# Side-chain substitutions in a minibinder against a heptose phosphate guanylyltransferase

The target is D-glycero-alpha-D-manno-heptose 1-phosphate guanylyltransferase from the Bacteroidota/Chlorobiota group, possibly one domain of it: MIAVLLAGGKGTRLAPFTISLPKPLMPVGNRPILEILIRQLKDAGVKKVIICVGYLESLIRSYFGDGKKFGVEIVYSSEDEPLGTAGPMKLIAEHLTDTFFFMNGDLFTDINLDEMVNFHRQNKATATIGLTRKMVNIDFGVIKINDKKEFSEWKEKPTLEYLVSMGIYVFEPSVLKHLPDGFYNVPDLIVKLHEVNEKVIGYQYNGNWLDIGRLEDYQRACQQMEELENKNNGK

The starting design is a helical minibinder of 71 residues: MSEEEREKRDYEIFREALKEYAREKGMDDEADKADGYDNEELSALFIALTGKFGEKAYFRVEDLMQEIANQ

The site combines the target's Ile19 to Pro27 stretch, its Tyr55 to Tyr63 segment and Tyr218. Binder helices 1, 3 and 4 cover this partly hydrophobic surface. All structures and effects described here come from computation, and none was measured experimentally. Each mutant is built on, and compared with, the best design so far, called the current lead.

## Ala69 to Leu

With Ala69 to Leu applied, binding is presumably reduced. The helix 4 alanine only grazes target Phe17 and Ile19. Leucine reaches Phe17, but the binder adopts a different pose, so the added contact may come at the expense of the original fit.

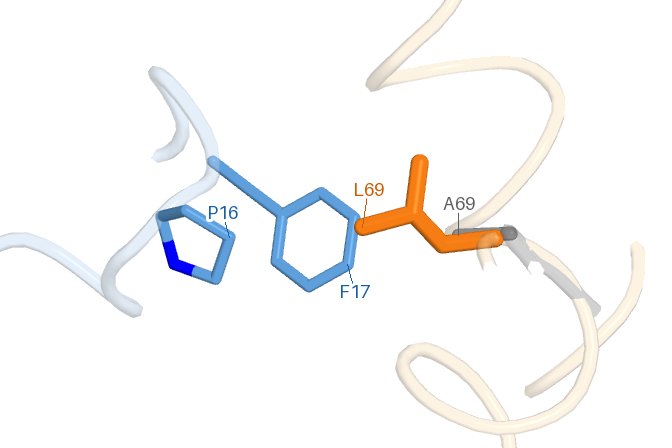
Ala69 to Leu near Pro16 and Phe17, with the old side chain gray, the new one orange and target residues blue. Throughout, dashed lines are the polar contacts of just the one model drawn; the text goes by what most predictions agree on, which may be fewer bonds.

## Glu55 to Asp and Met65 to Phe

This mutant's predicted interaction loses strength against the current lead. In helix 4, Glu55 lies against target Pro27 and hydrogen-bonds to Tyr218, while Met65 covers target Ile19 and Leu21. The mutant cannot be placed reliably, leaving open whether the shorter acid or the rigid ring is responsible.

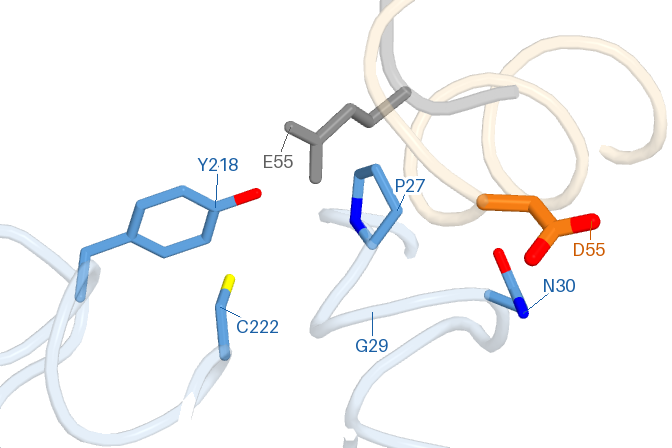
Glu55 to Asp, overlaid on the earlier pose, near target Pro27 and Tyr218.

## Tyr11 to Phe

Following Tyr11 to Phe, the target is expected to be bound about as well as before. The helix 1 tyrosine touches target Leu56 and hydrogen-bonds to Ser58. Phenylalanine gives up that bonding and rests against Ser58 and Leu59. New contacts from binder Phe46 to target Leu25 and from Thr50 to Pro27 may compensate. The starting design remains the lead.

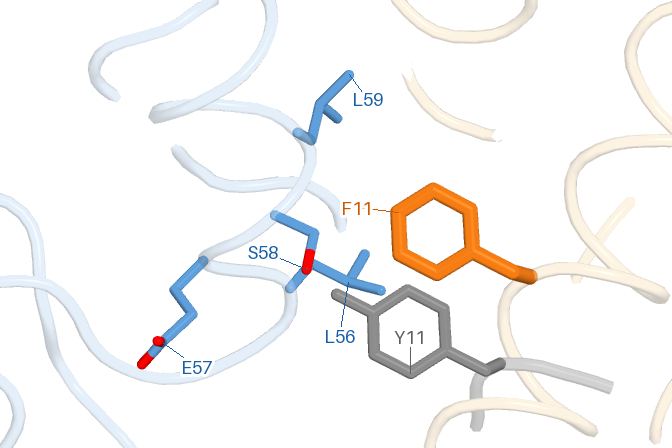
Tyr11 to Phe beside target Leu56, Ser58 and Leu59.

## Ser43 to Thr

Carrying Ser43 to Thr, the binder is predicted to bind worse. The helix 3 serine hydrogen-bonds to the backbone of target Ser58 and Leu59. Threonine retains only packing with Leu59 and the pose shifts, suggesting too little room for a branched side chain.

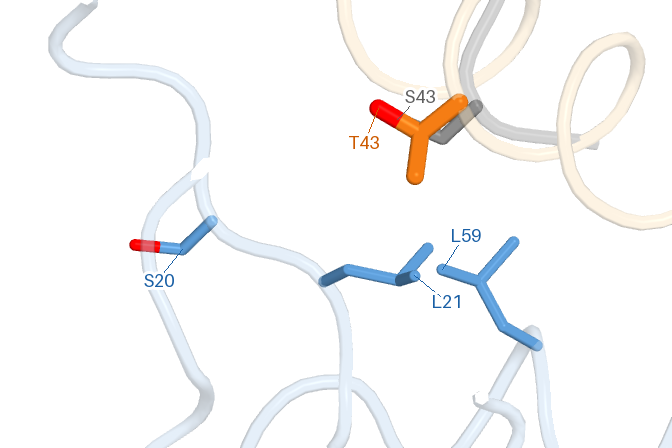
Ser43 to Thr near target Leu21 and Leu59, with the old binder overlaid on the new pose.

## Glu20 to Gln and Asn39 to Arg

This mutant is dropped, as its computed binding is weaker. Glu20 in helix 1 has no persistent target contact, and Asn39 in helix 3 only brushes target Ser58. Neither replacement engages the target, yet the pose changes, which these contacts do not explain.

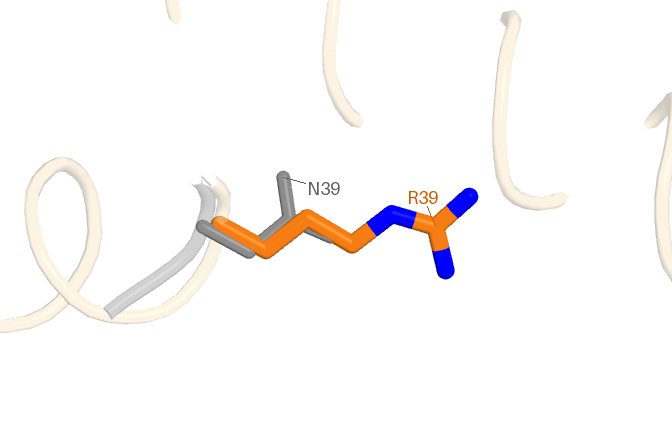
Asn39 to Arg, with no target residue close enough to be drawn.

## Phe46 to Tyr

With Phe46 to Tyr applied, predicted binding declines. The helix 3 phenylalanine bridges target Leu21 and Leu59, whereas tyrosine keeps only Leu21. A hydroxyl is probably unwelcome between these nonpolar side chains.

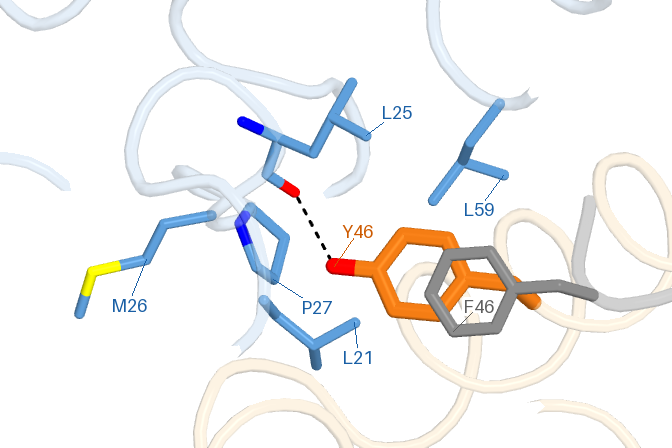
Phe46 to Tyr among target Leu21, Leu25 and Leu59.

## Glu41 to Asp and Ile47 to Asn

The modelled interaction gains strength, and this mutant becomes the current lead. Both positions are in helix 3, and neither acid at 41 holds a target contact. Ile47 touches target Ser62 and Tyr63, while asparagine keeps only Tyr63. A polar group may suit these hydroxyl-bearing neighbours, but the contacts do not explain the gain, and neither mutation is tested alone.

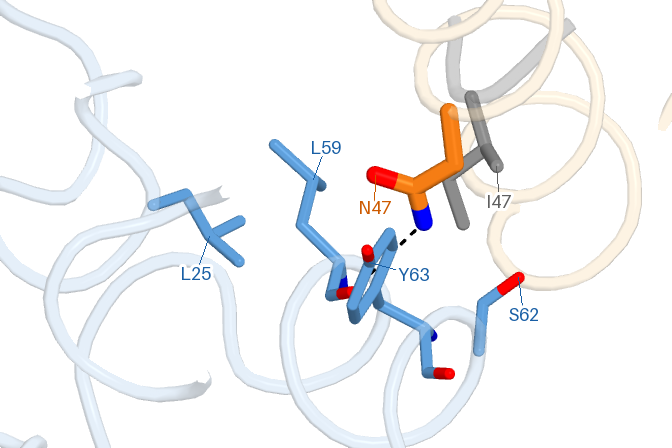
Ile47 to Asn beside target Ser62 and Tyr63.

## Tyr11 to Phe and Met65 to Gln

Following these mutations, the target is expected to be bound less well. Phe11 retains target Leu56 but forfeits the hydrogen bonds to Glu57 and Ser58. Gln65 keeps target Ile19 and loses Leu21. A new salt bridge from binder Asp63 to target Arg13 appears not to compensate. The earlier tolerance of Phe11 casts suspicion on the polar glutamine, although the background now differs.

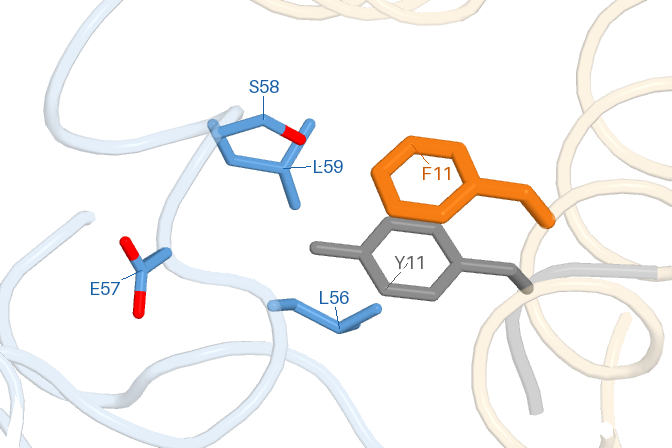
Tyr11 to Phe facing target Leu56 through Leu59.

## Asp10 to Tyr, Ile13 to Met and Glu55 to Thr

Carrying these mutations, the binder is predicted to bind worse than the current lead. In helix 1, Tyr10 trades target Ile19 for Tyr55, Leu56 and a hydrogen bond to the Ser20 backbone, while Met13 preserves the Ile19 contact. Binder Thr55 leaves target Pro27 and bonds to Tyr218. Meanwhile, binder Tyr11 and Ser43 lose their hydrogen bonds to target Ser58, which may outweigh the additions.

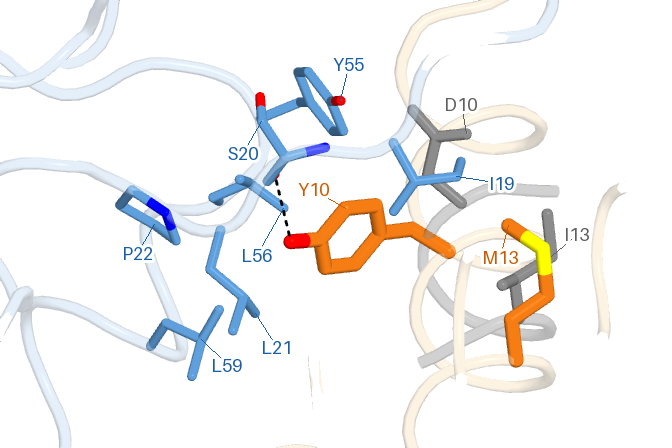
Asp10 to Tyr and Ile13 to Met near target Ile19, Ser20, Tyr55 and Leu56.

## Glu62 to Leu

This mutant is discarded, with far weaker predicted binding. Glu62 in helix 4 lies along target Ser20 and Leu21 and hydrogen-bonds to the Leu21 backbone. A leucine side chain cannot make that bond, and no dependable pose emerges. The glutamate plausibly anchors the helix to this loop.

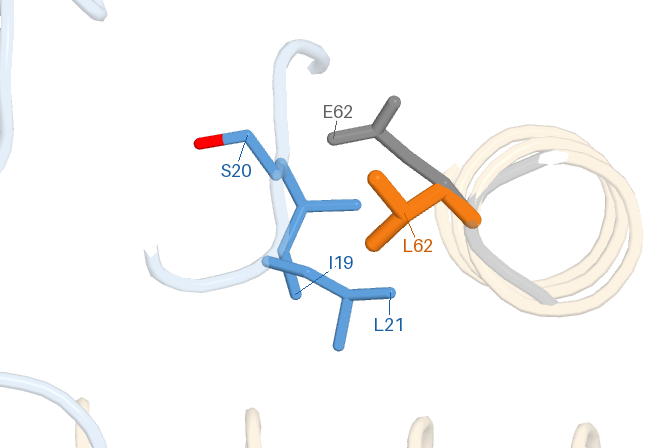
Glu62 to Leu, overlaid on the earlier pose, beside target Ile19, Ser20 and Leu21.

## Asp10 to Val, Phe46 to Met and Met65 to Tyr

With these mutations applied, binding is presumably much reduced. Together the original residues cover target Ile19, Leu21 and Leu59. The replacements reshape that cover from three helices at once, and the resulting placement is too uncertain to assign blame.

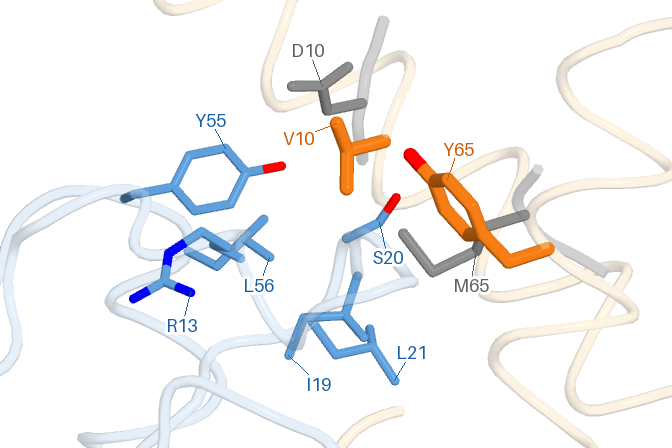
Met65 to Tyr and Asp10 to Val around target Ile19, Leu21 and Tyr55.

## Glu62 to His

The computed interaction loses strength against the current lead. Histidine abandons target Ser20 and Leu21 for Leu14, Phe17 and a hydrogen bond to the Ala15 backbone. The pose shifts, and binder Tyr11 loses its hold on target Leu56 and Ser58. Polarity alone thus seems insufficient to replace glutamate.

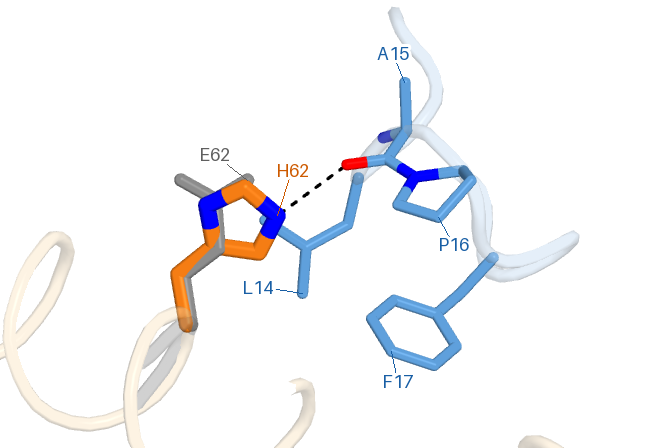
Glu62 to His near target Leu14, Ala15 and Phe17, with the old binder overlaid on the new pose.

## Glu3 to Ala, Glu62 to Gln and Met65 to Glu

Following these mutations, the target is expected to be bound far worse, and no credible pose is found. Glu3 in helix 1 has no lasting target contact in the lead. Gln62 removes the charge that faced the target Leu21 backbone, and Glu65 puts one where methionine covered Ile19 and Leu21. Either could be costly, but their effects are not separated.

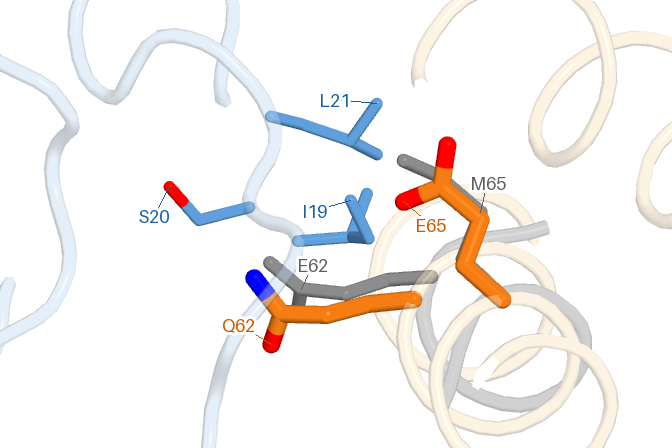
Met65 to Glu and Glu62 to Gln beside target Ile19, Ser20 and Leu21.

## Glu40 to Leu

Carrying Glu40 to Leu, the binder is predicted to bind far worse. The helix 3 glutamate scarcely reaches target Ser62, whereas leucine settles against Ser58 and Leu59. The pose shifts, separating binder Asp10 from target Ile19 and Tyr11 from Leu56. The new hydrophobic contact seems to pull the binder out of register.

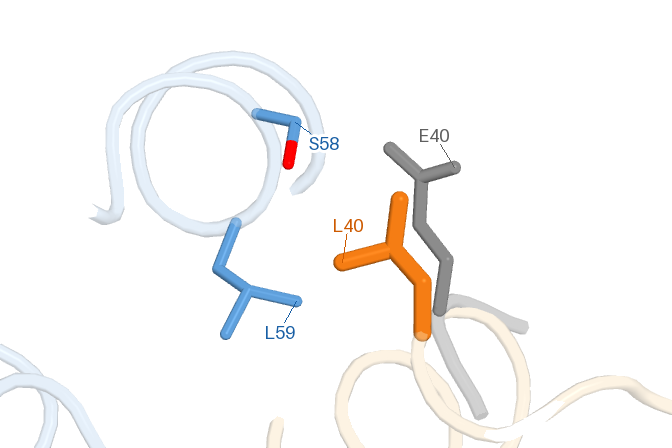
Glu40 to Leu against target Ser58 and Leu59, with the old binder overlaid on the new pose.

## Phe46 to Leu and Phe59 to Trp

This mutant is set aside for weaker modelled binding. In helix 4, Trp59 keeps target Met26 and Tyr218, adding Pro27 and a hydrogen bond to Tyr218. Leu46, however, loses target Leu59 and hardly reaches Leu21, and binder Tyr58 loses its bond to the target Pro22 backbone. Thinner central packing is a likely cause, though tryptophan is not tested alone.

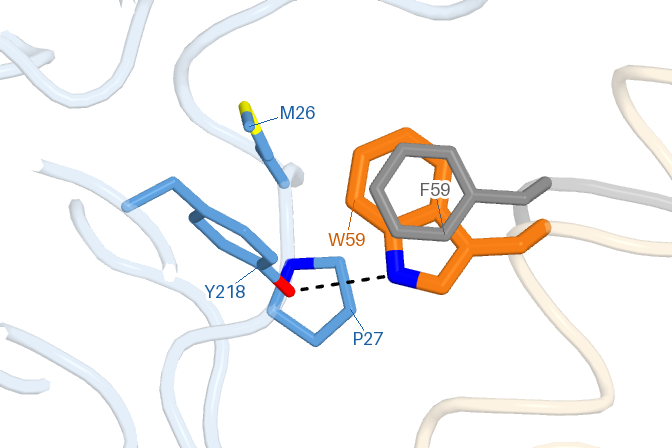
Phe59 to Trp beside target Met26, Pro27 and Tyr218.

## Gln66 to Asn

With Gln66 to Asn applied, binding is presumably enhanced, giving a new lead. The helix 4 glutamine touches target Ile19 and hydrogen-bonds to its backbone. Asparagine preserves this and adds Phe17 and a bond to the Thr18 backbone, so the shorter amide may fit the loop more closely. Binder Glu7 and Asp10 also gain hydrogen bonds to target Leu56 and Tyr55, respectively.

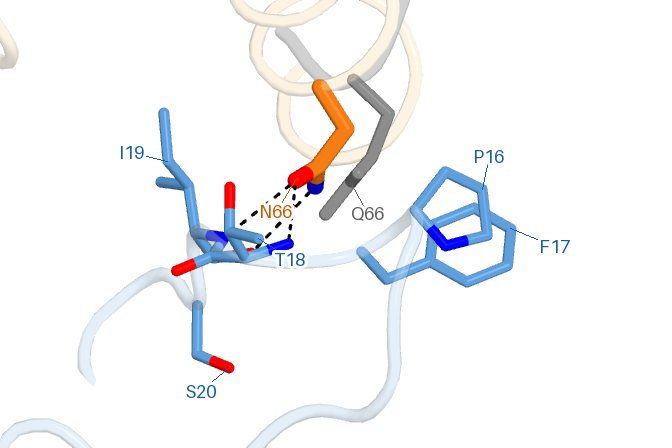
Gln66 to Asn alongside target Phe17, Thr18 and Ile19.

## Lys8 to Ala, Ser43 to Ala and Ala69 to Leu

The predicted interaction gains strength, and this mutant becomes the lead. Position 8 in helix 1 has no stable target contact with either residue. Ala43 stays against target Ser58 and Leu59 without serine's hydrogen bonds, suggesting that small size matters more here than a hydroxyl. Leu69 extends a faint contact with target Ile19 into packing with Thr18 and Ile19. Since it fared worse alone in the starting design, its value may depend on context, and no single mutation can be credited.

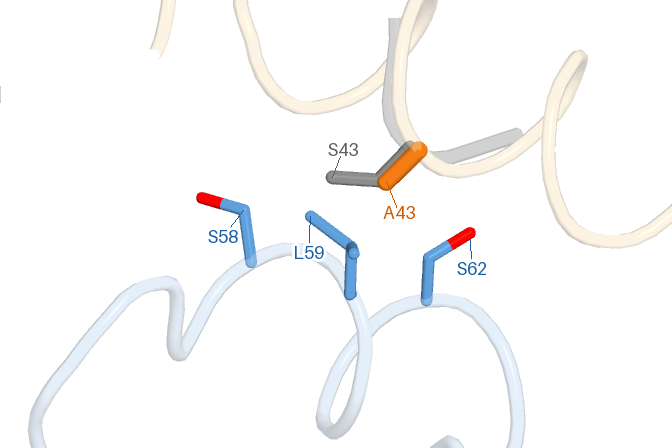
Ser43 to Ala near target Ser58, Leu59 and Ser62.

## The resulting design and its interface

The best design carries Ala8, Asp41, Ala43, Asn47, Asn66 and Leu69: MSEEEREARDYEIFREALKEYAREKGMDDEADKADGYDNEDLAALFNALTGKFGEKAYFRVEDLMNEILNQ

It is predicted to bind far better than the starting design, and its interface is modelled with confidence.

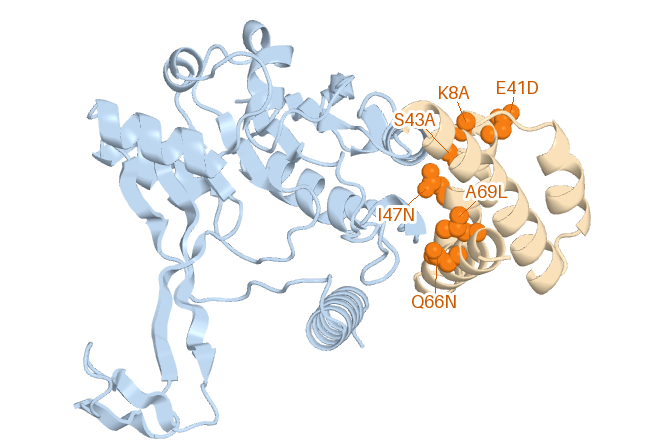
The final complex, with the target pale blue, the binder pale orange and side chains that differ from the start as orange spheres.

The predictions favor nonpolar cover over target Ile19, Leu21 and Leu59, supplied by binder Ile13, Phe14, Phe46 and Met65, with Leu69 at the edge. Binder Tyr58 and Phe59 extend this cover toward target Met26, Pro27 and Tyr218. Hydrogen bonds to the target backbone appear to set the register, with glutamate favored at binder position 62 for Leu21 and asparagine at 66 for Ile19. In the final model, binder Asn47 also bonds to the target Leu59 backbone. Binder position 43 seems to need a small side chain, while either tyrosine or phenylalanine may serve at 11.

The same predictions argue against replacing binder Glu62, adding a hydroxyl at 46, branching at 43 or placing leucine at 40. Every combination that replaces Met65 also fares worse. Additional contacts seem worthwhile only when the central packing and the pose are preserved.